Edits at the interface between a 63-residue minibinder and a COQ10 START domain protein

A phenylalanine on a loop of the target, with a second phenylalanine just before it and a proline close behind, offers a binder a greasy, aromatic place to rest. The target is the bacterial coenzyme Q-binding protein COQ10 START domain-containing protein. Both the structures and the verdicts here are computed: a structure prediction model's interface score, not a laboratory assay, settles each outcome, so whether any design really binds is unknown.

Target sequence: MSKVSISKTIDIPAKHFYAVVCDFEKYPEFISEITSAKTVSKKKEQVSFTLNLMKTFHYTLQFRTLENREVSWEMVESNLFKKNSGCWTLEPQNGKTKVTYTLDVEFGFFAPSMIVNAMVKKDMPRVVDRFETRSQALSKVK
Starting binder sequence: SPPSPNMQAMFALFIIYNELLKKLKKLIKDGKSSDEVKILEILLKILEKIMKKLVDDDDFSFD

Modelled complex:
Amino acid sequence: MSKVSISKTIDIPAKHFYAVVCDFEKYPEFISEITSAKTVSKKKEQVSFTLNLMKTFHYTLQFRTLENREVSWEMVESNLFKKNSGCWTLEPQNGKTKVTYTLDVEFGFFAPSMIVNAMVKKDMPRVVDRFETRSQALSKVK
Amino acid sequence: SPPSPNMQAMFALFIIYNELLKKLKKLIKDGKSSDEVKILEILLKILEKIMKKLVDDDDFSFD
Repeated sequence: MSKVSISKTIDIPAKHFYAVVCDFEKYPEFISEITSAKTVSKKKEQVSFTLNLMKTFHYTLQFRTLENREVSWEMVESNLFKKNSGCWTLEPQNGKTKVTYTLDVEFGFFAPSMIVNAMVKKDMPRVVDRFETRSQALSKVK
Repeated sequence: SPPSPNMQAMFALFIIYNELLKKLKKLIKDGKSSDEVKILEILLKILEKIMKKLVDDDDFSFD
């Protein structure tokens, strides 16, 4: 699967969206498919996720960050993904943020690539909306 | 909230698809009869059509 990207301008400051994206251990609170997110103690920017979709899957990502501007990752290990890398890019725009979400995934099991590509393309706007909604909820609660 | 029903359905179909594909590959490797191979090939094609119809549906979403 080739890299795919989407962009959306959201009414949330880049600093606030960045904080939500980087709060990895809170993902189970607003991403229903993720049941666990735990930081690996040896490398503070490695996080292991458990995904529960008809079967239990796990994947460990290595994150890199540029404060308030970028959060990117590469896969360390998984029983679901053959490849999982991506990036959030945040561009501040007068108190709003242009968010670009880029994803490059392949499953380790065989699935027709046309169907996988269609699923990923339908899921990406939902991912952005979940992080936007979470950011909005936390901004209302000071 | 619970995971998306449509995402769960697609992953269930992927799991079934992979089990049938493993079985087909083993039958071909073992030199089994063309009737068993043909049945599995038909089932895999039907499953692909079901998955494609589901994902292409305008009402299909992961909400």

That loop phenylalanine is the target's Phe110, between Phe109 and Pro112. Around it lie nonpolar strand residues such as Leu51 and Phe107, and a helix carrying Met119 beside the charged Asp123, Arg126 and Arg130. The starting binder has two helices and a C-terminal tail, and all three touch the target. In each round, edits are made to the best design so far, called the parent.

Round 1. What happens when Pro2Leu, in the N-terminal loop, is combined with Phe11Leu, on helix 1?
Result: The modelled interaction gets much weaker, and the parent stays. In the parent, Pro2 makes a backbone hydrogen bond to the target's Ser32, while Phe11 lies among the target's Leu53, Phe57, Phe107, Phe109 and Met119. The variant has no reliable predicted placement, so its contacts cannot be read. Leucine is smaller than phenylalanine and may fill that pocket less well, though the round does not separate the two edits.

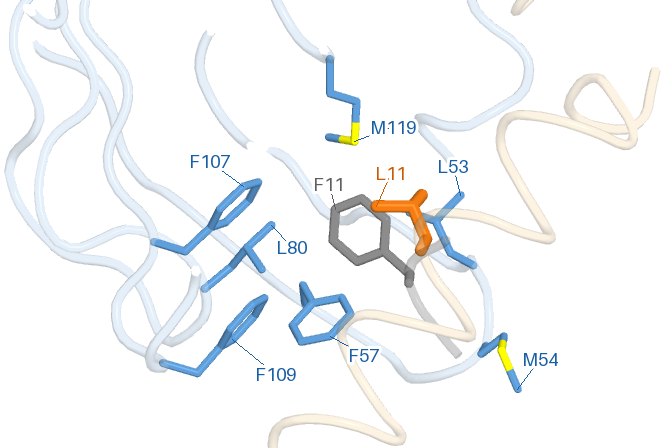
Close-up of Phe11Leu, with the old side chain in gray, the new one in orange and the target's Leu53, Met54, Phe57, Leu80, Phe107, Phe109 and Met119 in blue. Dashes in these pictures mark polar contacts in a single prediction; only those that persist from model to model count as bonds in the text.

Round 2. How does the design respond to Gln8Asn and Lys22Arg, both on helix 1, together with Asp59Glu in the tail?
Result: It loses ground: the modelled interaction gets weaker, and the parent is kept. Gln8 rests against the target's Met54, while Lys22 and Asp59 have no lasting target contact. The model gives no dependable pose for the variant, so the contacts do not explain the drop.

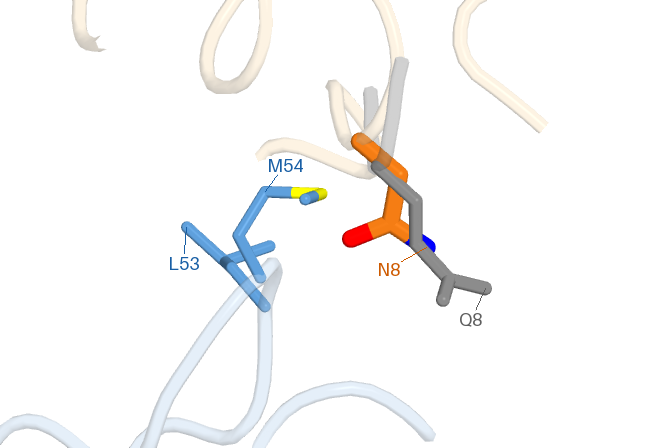
Close-up of Gln8Asn, with the target's Leu53 and Met54.

Round 3. What do Glu48Ala, on helix 2, and Phe60Leu, in the tail, do together?
Result: The modelled interaction gets much weaker, so the parent does not change. Glu48 touches the target's Pro112 and Phe60 touches its Lys122. Again the new pose is too uncertain to interpret. Both replacements are smaller, which may cost contact, but neither can be blamed alone.

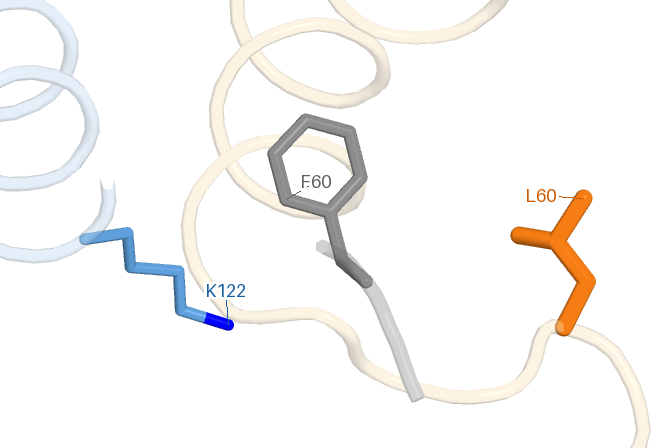
Close-up of Phe60Leu laid onto the earlier design's pose, with the target's Lys122.

Round 4. What if Gln8Asn returns, this time with Asn18Asp on helix 1 and Asp63Phe at the last residue of the tail?
Result: The modelled interaction gets stronger, and this triple variant becomes the parent. Asn8 touches the target's Leu53 and Met54, and its side chain bonds to the backbone of Met54. Asp18 keeps the side-chain bond to Phe110's backbone and adds contact with Phe109. Asp63 had only a marginal contact with Arg126, whereas Phe63 lies against Leu51 and makes backbone hydrogen bonds to Asp123 and Arg130. A large nonpolar side chain probably suits Leu51 better than a charged one, but the gain belongs to the set.

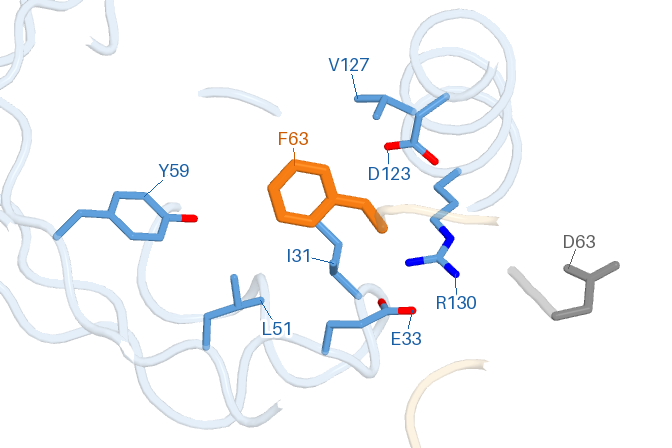
Close-up of Asp63Phe, the old binder laid onto the new pose, with the target's Ile31, Glu33, Leu51, Tyr59, Asp123, Val127 and Arg130.

Round 5. What follows from reversing two of those changes, Asp18Asn and Phe63Asp?
Result: The modelled interaction gets much weaker, and the parent holds. This variant differs from the starting design only by Asn8, so the previous gain appears to need Asp18, Phe63 or both. The parent's contacts from these residues, to Phe109 and Phe110 and to Leu51, Asp123 and Arg130, cannot be traced in the variant, whose placement is unsure.

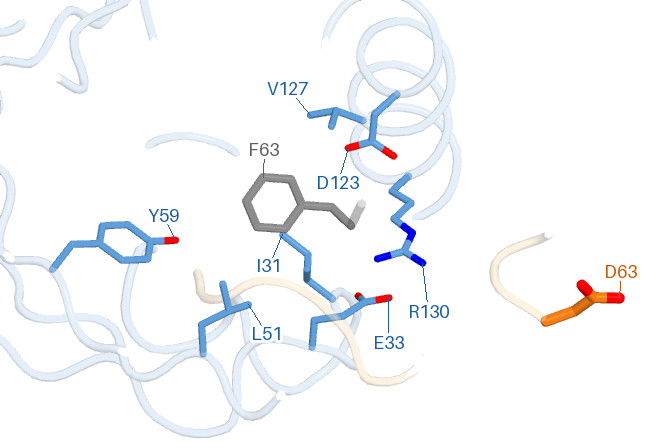
Close-up of Phe63Asp laid onto the earlier design's pose, with the target's Ile31, Glu33, Leu51, Tyr59, Asp123, Val127 and Arg130.

Round 6. How does the interface take Phe14Met, on helix 1, with Phe62Tyr in the tail?
Result: The modelled interaction gets weaker, and the parent remains. Met14 still reaches the target's Phe109, Ala111 and Met119 but loses Ile115. Phe62 touched Met119 and Asp123, while Tyr62 keeps no steady contact. Tyrosine's polar hydroxyl may sit poorly at this position, though the two effects are mixed.

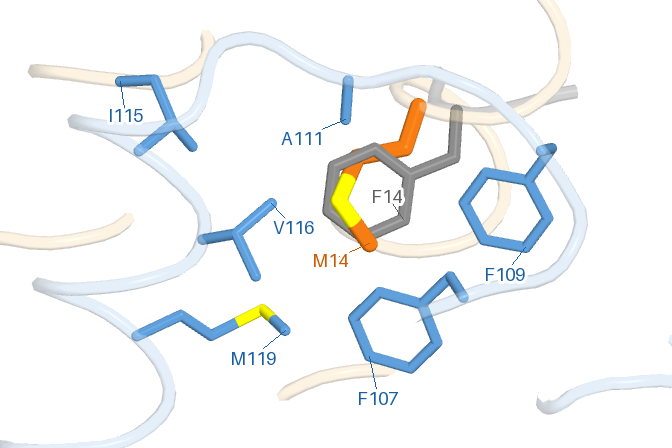
Close-up of Phe14Met, with the target's Phe107, Phe109, Ala111, Ile115, Val116 and Met119.

Round 7. What happens with Phe14Tyr on helix 1 and Phe60His in the tail?
Result: A large loss: the modelled interaction gets much weaker, and the parent stays in place. Phe14 sits against the target's Phe109, Ala111, Ile115 and Met119, and Phe60 against Met119 and Lys122. The variant's contacts cannot be trusted. Both edits bring polarity to largely nonpolar surroundings, a plausible cause.

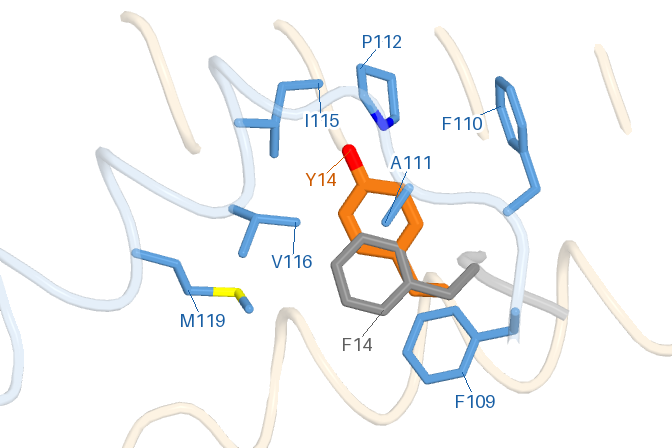
Close-up of Phe14Tyr, with the target's Phe109, Phe110, Ala111, Pro112, Ile115, Val116 and Met119.

Round 8. Does it matter if Glu48Asp, on helix 2, is joined by Phe60Trp in the tail?
Result: It does, since the modelled interaction gets weaker and the parent is retained. Trp60 keeps the target's Met119 and Lys122 and gains Arg126, including a backbone hydrogen bond. Asp48, however, has only a faint hold on Pro112 and Ile115. Its shorter side chain may contribute to the loss; the added contacts at position 60 do not rescue the design.

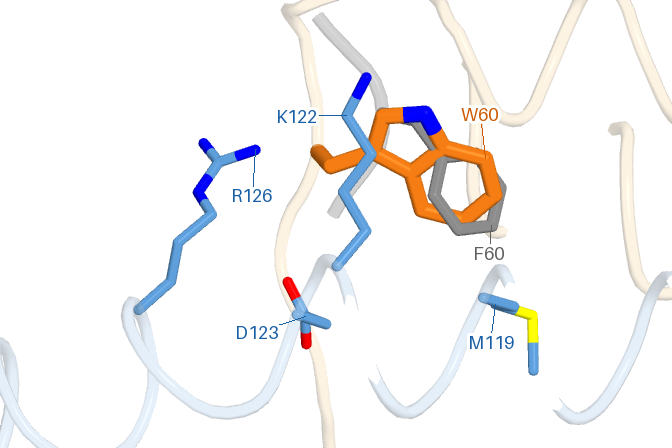
Close-up of Phe60Trp, with the target's Met119, Lys122, Asp123 and Arg126.

Round 9. What is the effect of Leu21Lys on helix 1 with Asp58Tyr at the start of the tail?
Result: The modelled interaction gets stronger, and both edits enter the parent. Lys21 touches the target's Phe110, as Leu21 did, and Tyr58, like Asp58, only grazes Lys122. Nearby, Phe14 gains Phe107 and Ser61 gains a hydrogen bond to Arg130, while Asp57 loses its backbone bond to Lys122. These contacts do not clearly explain the gain.

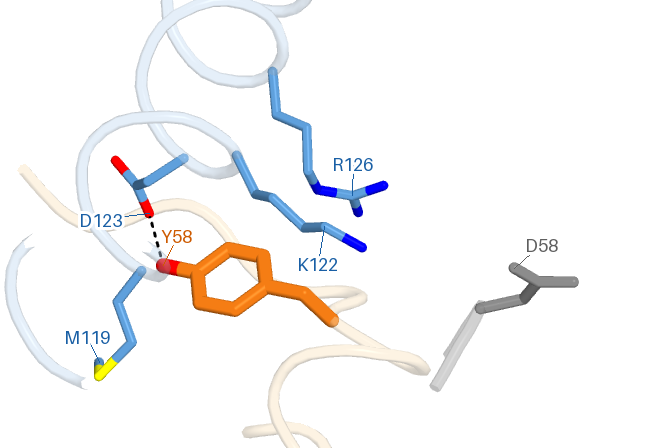
Close-up of Asp58Tyr, the old binder laid onto the new pose, with the target's Met119, Lys122, Asp123 and Arg126.

Round 10. How do Asn8Gln and Lys21His, on helix 1, fare alongside Phe63Glu at the end of the tail?
Result: The modelled interaction gets weaker, leaving the parent as it was. Gln8 and His21 still touch the target, at Leu53 and Met54 and at Phe110. Phe63 is the striking change: it lies among Phe81, Leu103, Val105, Phe107 and Met119, but Glu63 has no steady contact at all. A charged side chain is likely a poor match for so nonpolar a group.

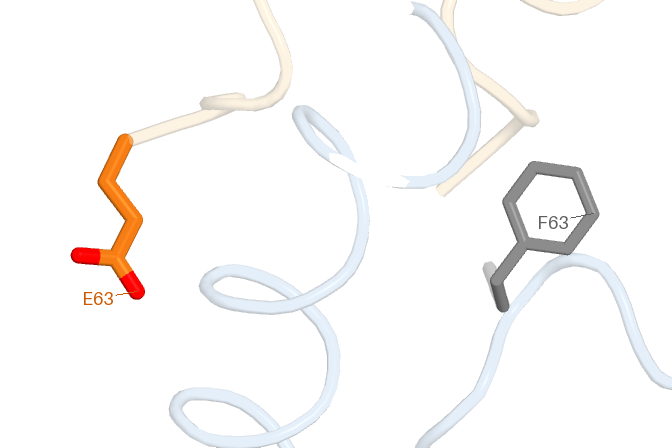
Close-up of Phe63Glu, the old binder laid onto the new pose, with no target residue close enough to be drawn.

Round 11. What do Phe14Val, on helix 1, and Glu48Tyr, on helix 2, do to the fit?
Result: The modelled interaction gets much weaker, and the parent carries on. Val14 keeps the target's Phe109 and Met119 but loses Phe107, Ala111 and Ile115; Tyr48 keeps Pro112 and adds Ile115. The whole binder also shifts, and Tyr17 loses Phe110. Valine's small size may leave space unfilled, but the shift blurs the cause.

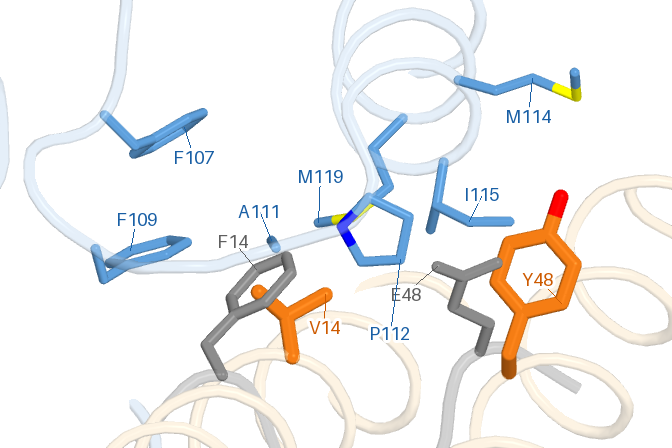
Close-up of Phe14Val and Glu48Tyr, with the target's Phe107, Phe109, Ala111, Pro112, Met114, Ile115 and Met119.

Round 12. What if Asp18Met on helix 1 is paired with Phe62Lys in the tail?
Result: The modelled interaction gets much weaker, and the parent survives. Asp18 touches the target's Phe109 and bonds through its side chain to Phe110's backbone; Phe62 lies against Leu51, Leu80, Phe81 and Phe107. No trustworthy pose emerges for the variant. Lysine's charge probably suits that nonpolar patch badly, and methionine cannot make Asp18's side-chain hydrogen bond in the same way.

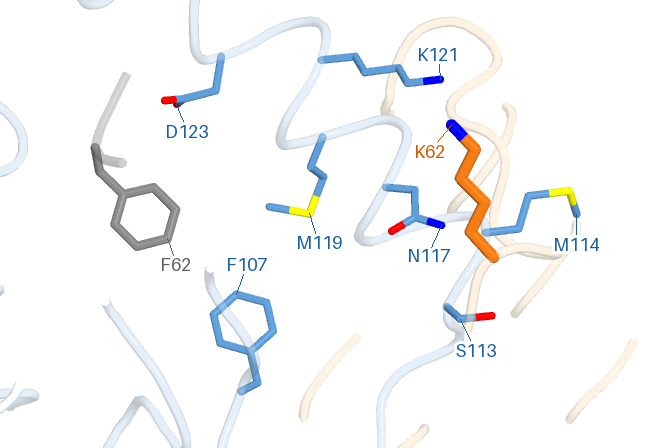
Close-up of Phe62Lys laid onto the earlier design's pose, with the target's Phe107, Ser113, Met114, Asn117, Met119, Lys121 and Asp123.

Round 13. How do Asp18Ser, on helix 1, and Phe60Leu, in the tail, perform together?
Result: The modelled interaction gets much weaker, so the parent is unchanged. Yet Ser18 keeps its contact with the target's Phe109 and its side-chain bond to Phe110's backbone, and Leu60 keeps Met119 and the backbone bond to Arg126. Elsewhere, Phe14 loses Phe107 and Phe62 loses Leu51. The direct contacts do not account for so large a fall.

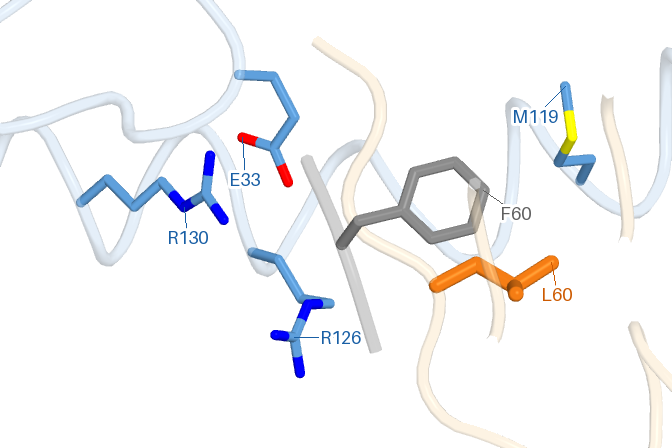
Close-up of Phe60Leu, with the target's Glu33, Met119, Arg126 and Arg130.

Round 14. What changes with Asp57Asn, at the end of helix 2, and Ser61Val in the tail?
Result: The modelled interaction gets stronger, and the pair joins the parent. Position 57 has no steady target contact before or after. Ser61 hydrogen-bonds to the target's Arg130; Val61 gives that up but touches Ile31, Arg126, Val127 and Arg130, keeping its backbone bond to Glu33. Valine's nonpolar side chain plausibly suits Ile31 and Val127, although Asn57's share is unknown.

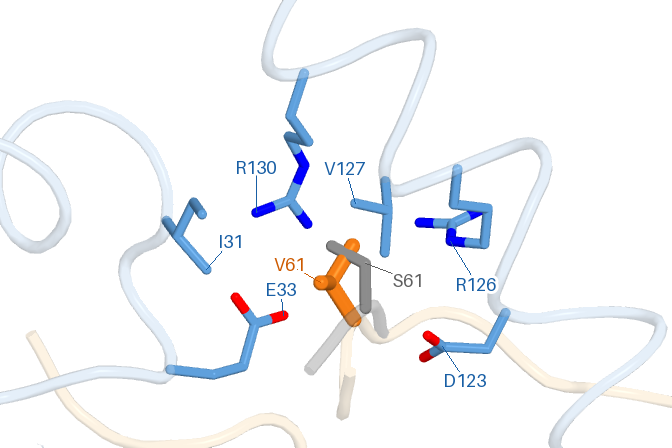
Close-up of Ser61Val, with the target's Ile31, Glu33, Asp123, Arg126, Val127 and Arg130.

Round 15. What do Lys52Met, on helix 2, and Asp59Glu, in the tail, bring?
Result: The modelled interaction gets weaker, and the parent stands. Met52 touches more of the target than Lys52 did, adding Met114 and Ala118 to Ile115. Glu59 touches Arg126 but loses the backbone hydrogen bond that Asp59 makes there, which may be part of the cost. More contact at one position does not guarantee a better prediction.

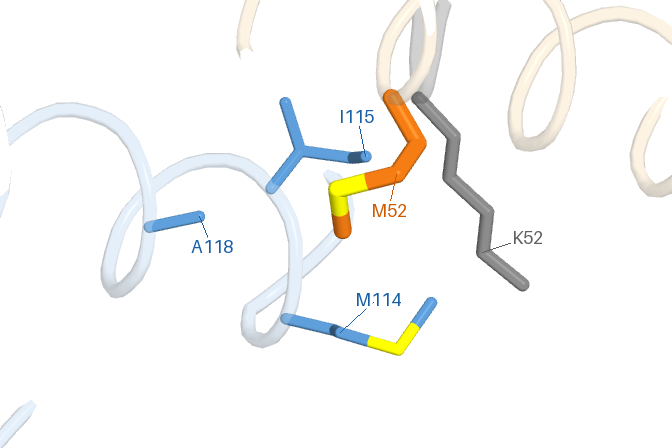
Close-up of Lys52Met, with the target's Met114, Ile115 and Ala118.

Round 16. What is the outcome of Phe14Leu on helix 1 with Phe62Ile in the tail?
Result: The modelled interaction gets stronger, and the variant becomes the parent. Leu14 keeps the target's Phe109 and Met119 but gives up Phe107, Ala111 and Ile115. Ile62 keeps Leu51, Leu80 and the backbone bond to Asp123 while losing Phe81 and Phe107. Both replacements remain nonpolar, which fits their neighbors, but the shorter contact lists do not explain the improvement.

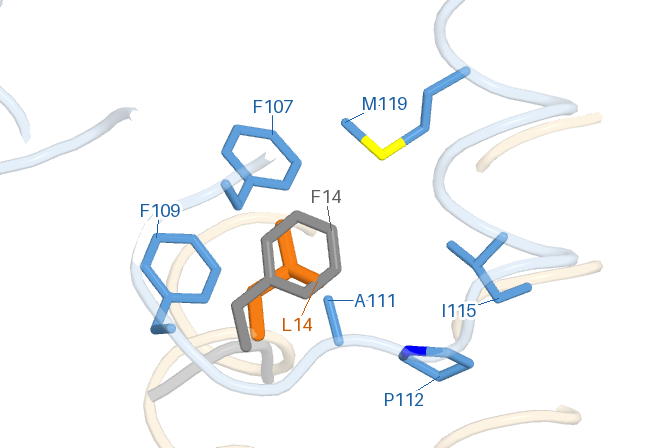
Close-up of Phe14Leu, with the target's Phe107, Phe109, Ala111, Pro112, Ile115 and Met119.

Round 17. How does the design take Phe11Trp on helix 1 with Glu48Asp and Lys52Arg on helix 2?
Result: The modelled interaction gets much weaker, and the parent is not replaced. Trp11 reaches seven target residues, including Leu53, Phe57, Phe107 and Met119, where Phe11 touches only Leu53 and Phe107. Asp48 keeps Pro112, and Arg52 keeps Ile115 and adds Met114. In the tail, Tyr58 loses its hydrogen bond to Asp123, and Asp59 its backbone bond to Arg126. Tryptophan's bulk may disturb the fit, but that remains a guess.

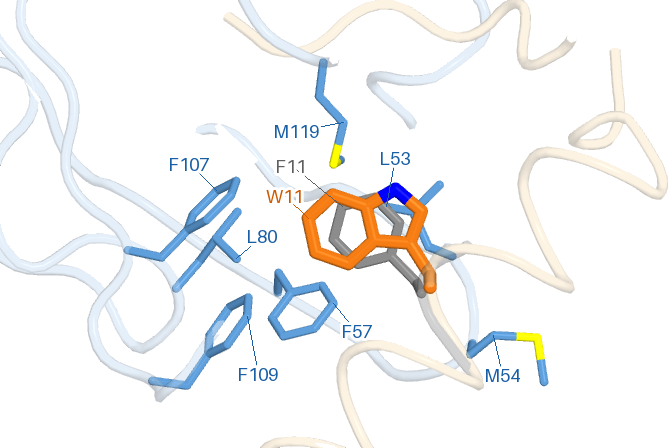
Close-up of Phe11Trp, with the target's Leu53, Met54, Phe57, Leu80, Phe107, Phe109 and Met119.

Round 18. What happens when Lys21Glu, on helix 1, and Lys52Phe, on helix 2, meet Phe60Val in the tail?
Result: The modelled interaction gets much weaker, and the parent keeps its place. Glu21 still touches the target's Phe110, and Phe52 still touches Ile115. Val60 keeps Glu33 but loses Met119 and the backbone bond to Arg126. Valine's smaller side chain may explain the lost Met119 contact; the share of each edit is unresolved.

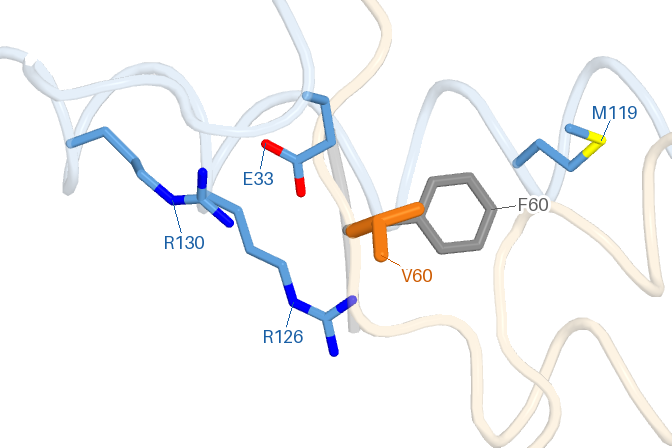
Close-up of Phe60Val, with the target's Glu33, Met119, Arg126 and Arg130.

The best design overall is the one from round 16, with a predicted interaction much stronger than the starting design's.

Final binder sequence: SPPSPNMNAMFALLIIYDELKKKLKKLIKDGKSSDEVKILEILLKILEKIMKKLVDNYDFVIF

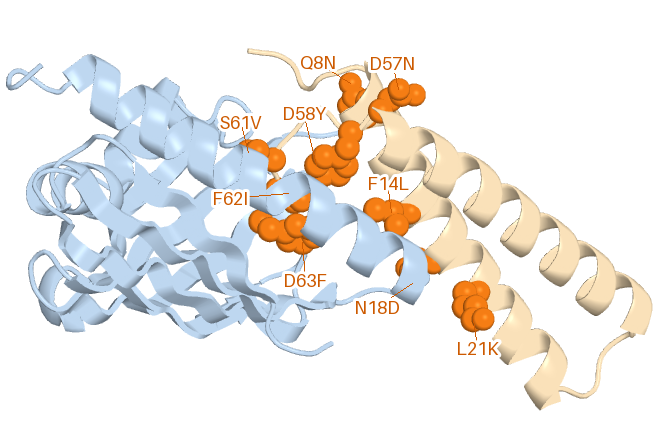
The whole final complex, with the target in pale blue, the binder in pale orange and the side chains that differ from the start as orange spheres.

What does this target want from a binder? The predictions favor a nonpolar tail. Phe63 sits among the target's Phe81, Leu103, Val105 and Phe107, and both rounds that put an acidic residue there lose strength. Position 62 fares best with isoleucine, while tyrosine and lysine accompany losses. Val61 adds nonpolar contact beside Ile31 and Val127. Phe60 is worth keeping: leucine, histidine, tryptophan and valine all come with weaker predictions, though always alongside other edits.

On helix 1, the predictions favor phenylalanine at position 11 over both the smaller leucine and the larger tryptophan. Position 14 wants a nonpolar side chain of suitable shape: leucine appears in the best design, while methionine, tyrosine and valine appear in weaker ones. Asp18, bonded to Phe110's backbone, outperforms asparagine, methionine and serine in the combinations tried. Lys21 is a sensible choice against Phe110, since histidine and glutamate accompany losses. Asn8 is less certain, having appeared in both weaker and stronger designs.

On helix 2, Glu48 beside Pro112 and Lys52 beside Ile115 are best left alone, as every round that changes them gets weaker. In the tail, the same holds for Asp59, whose backbone bonds to Arg126. The main things to avoid are charge in the nonpolar tail pocket and the assumption that more contacts mean stronger predicted binding. Because every round combines edits, these are preferences to test one at a time, and only experiment can show whether they hold.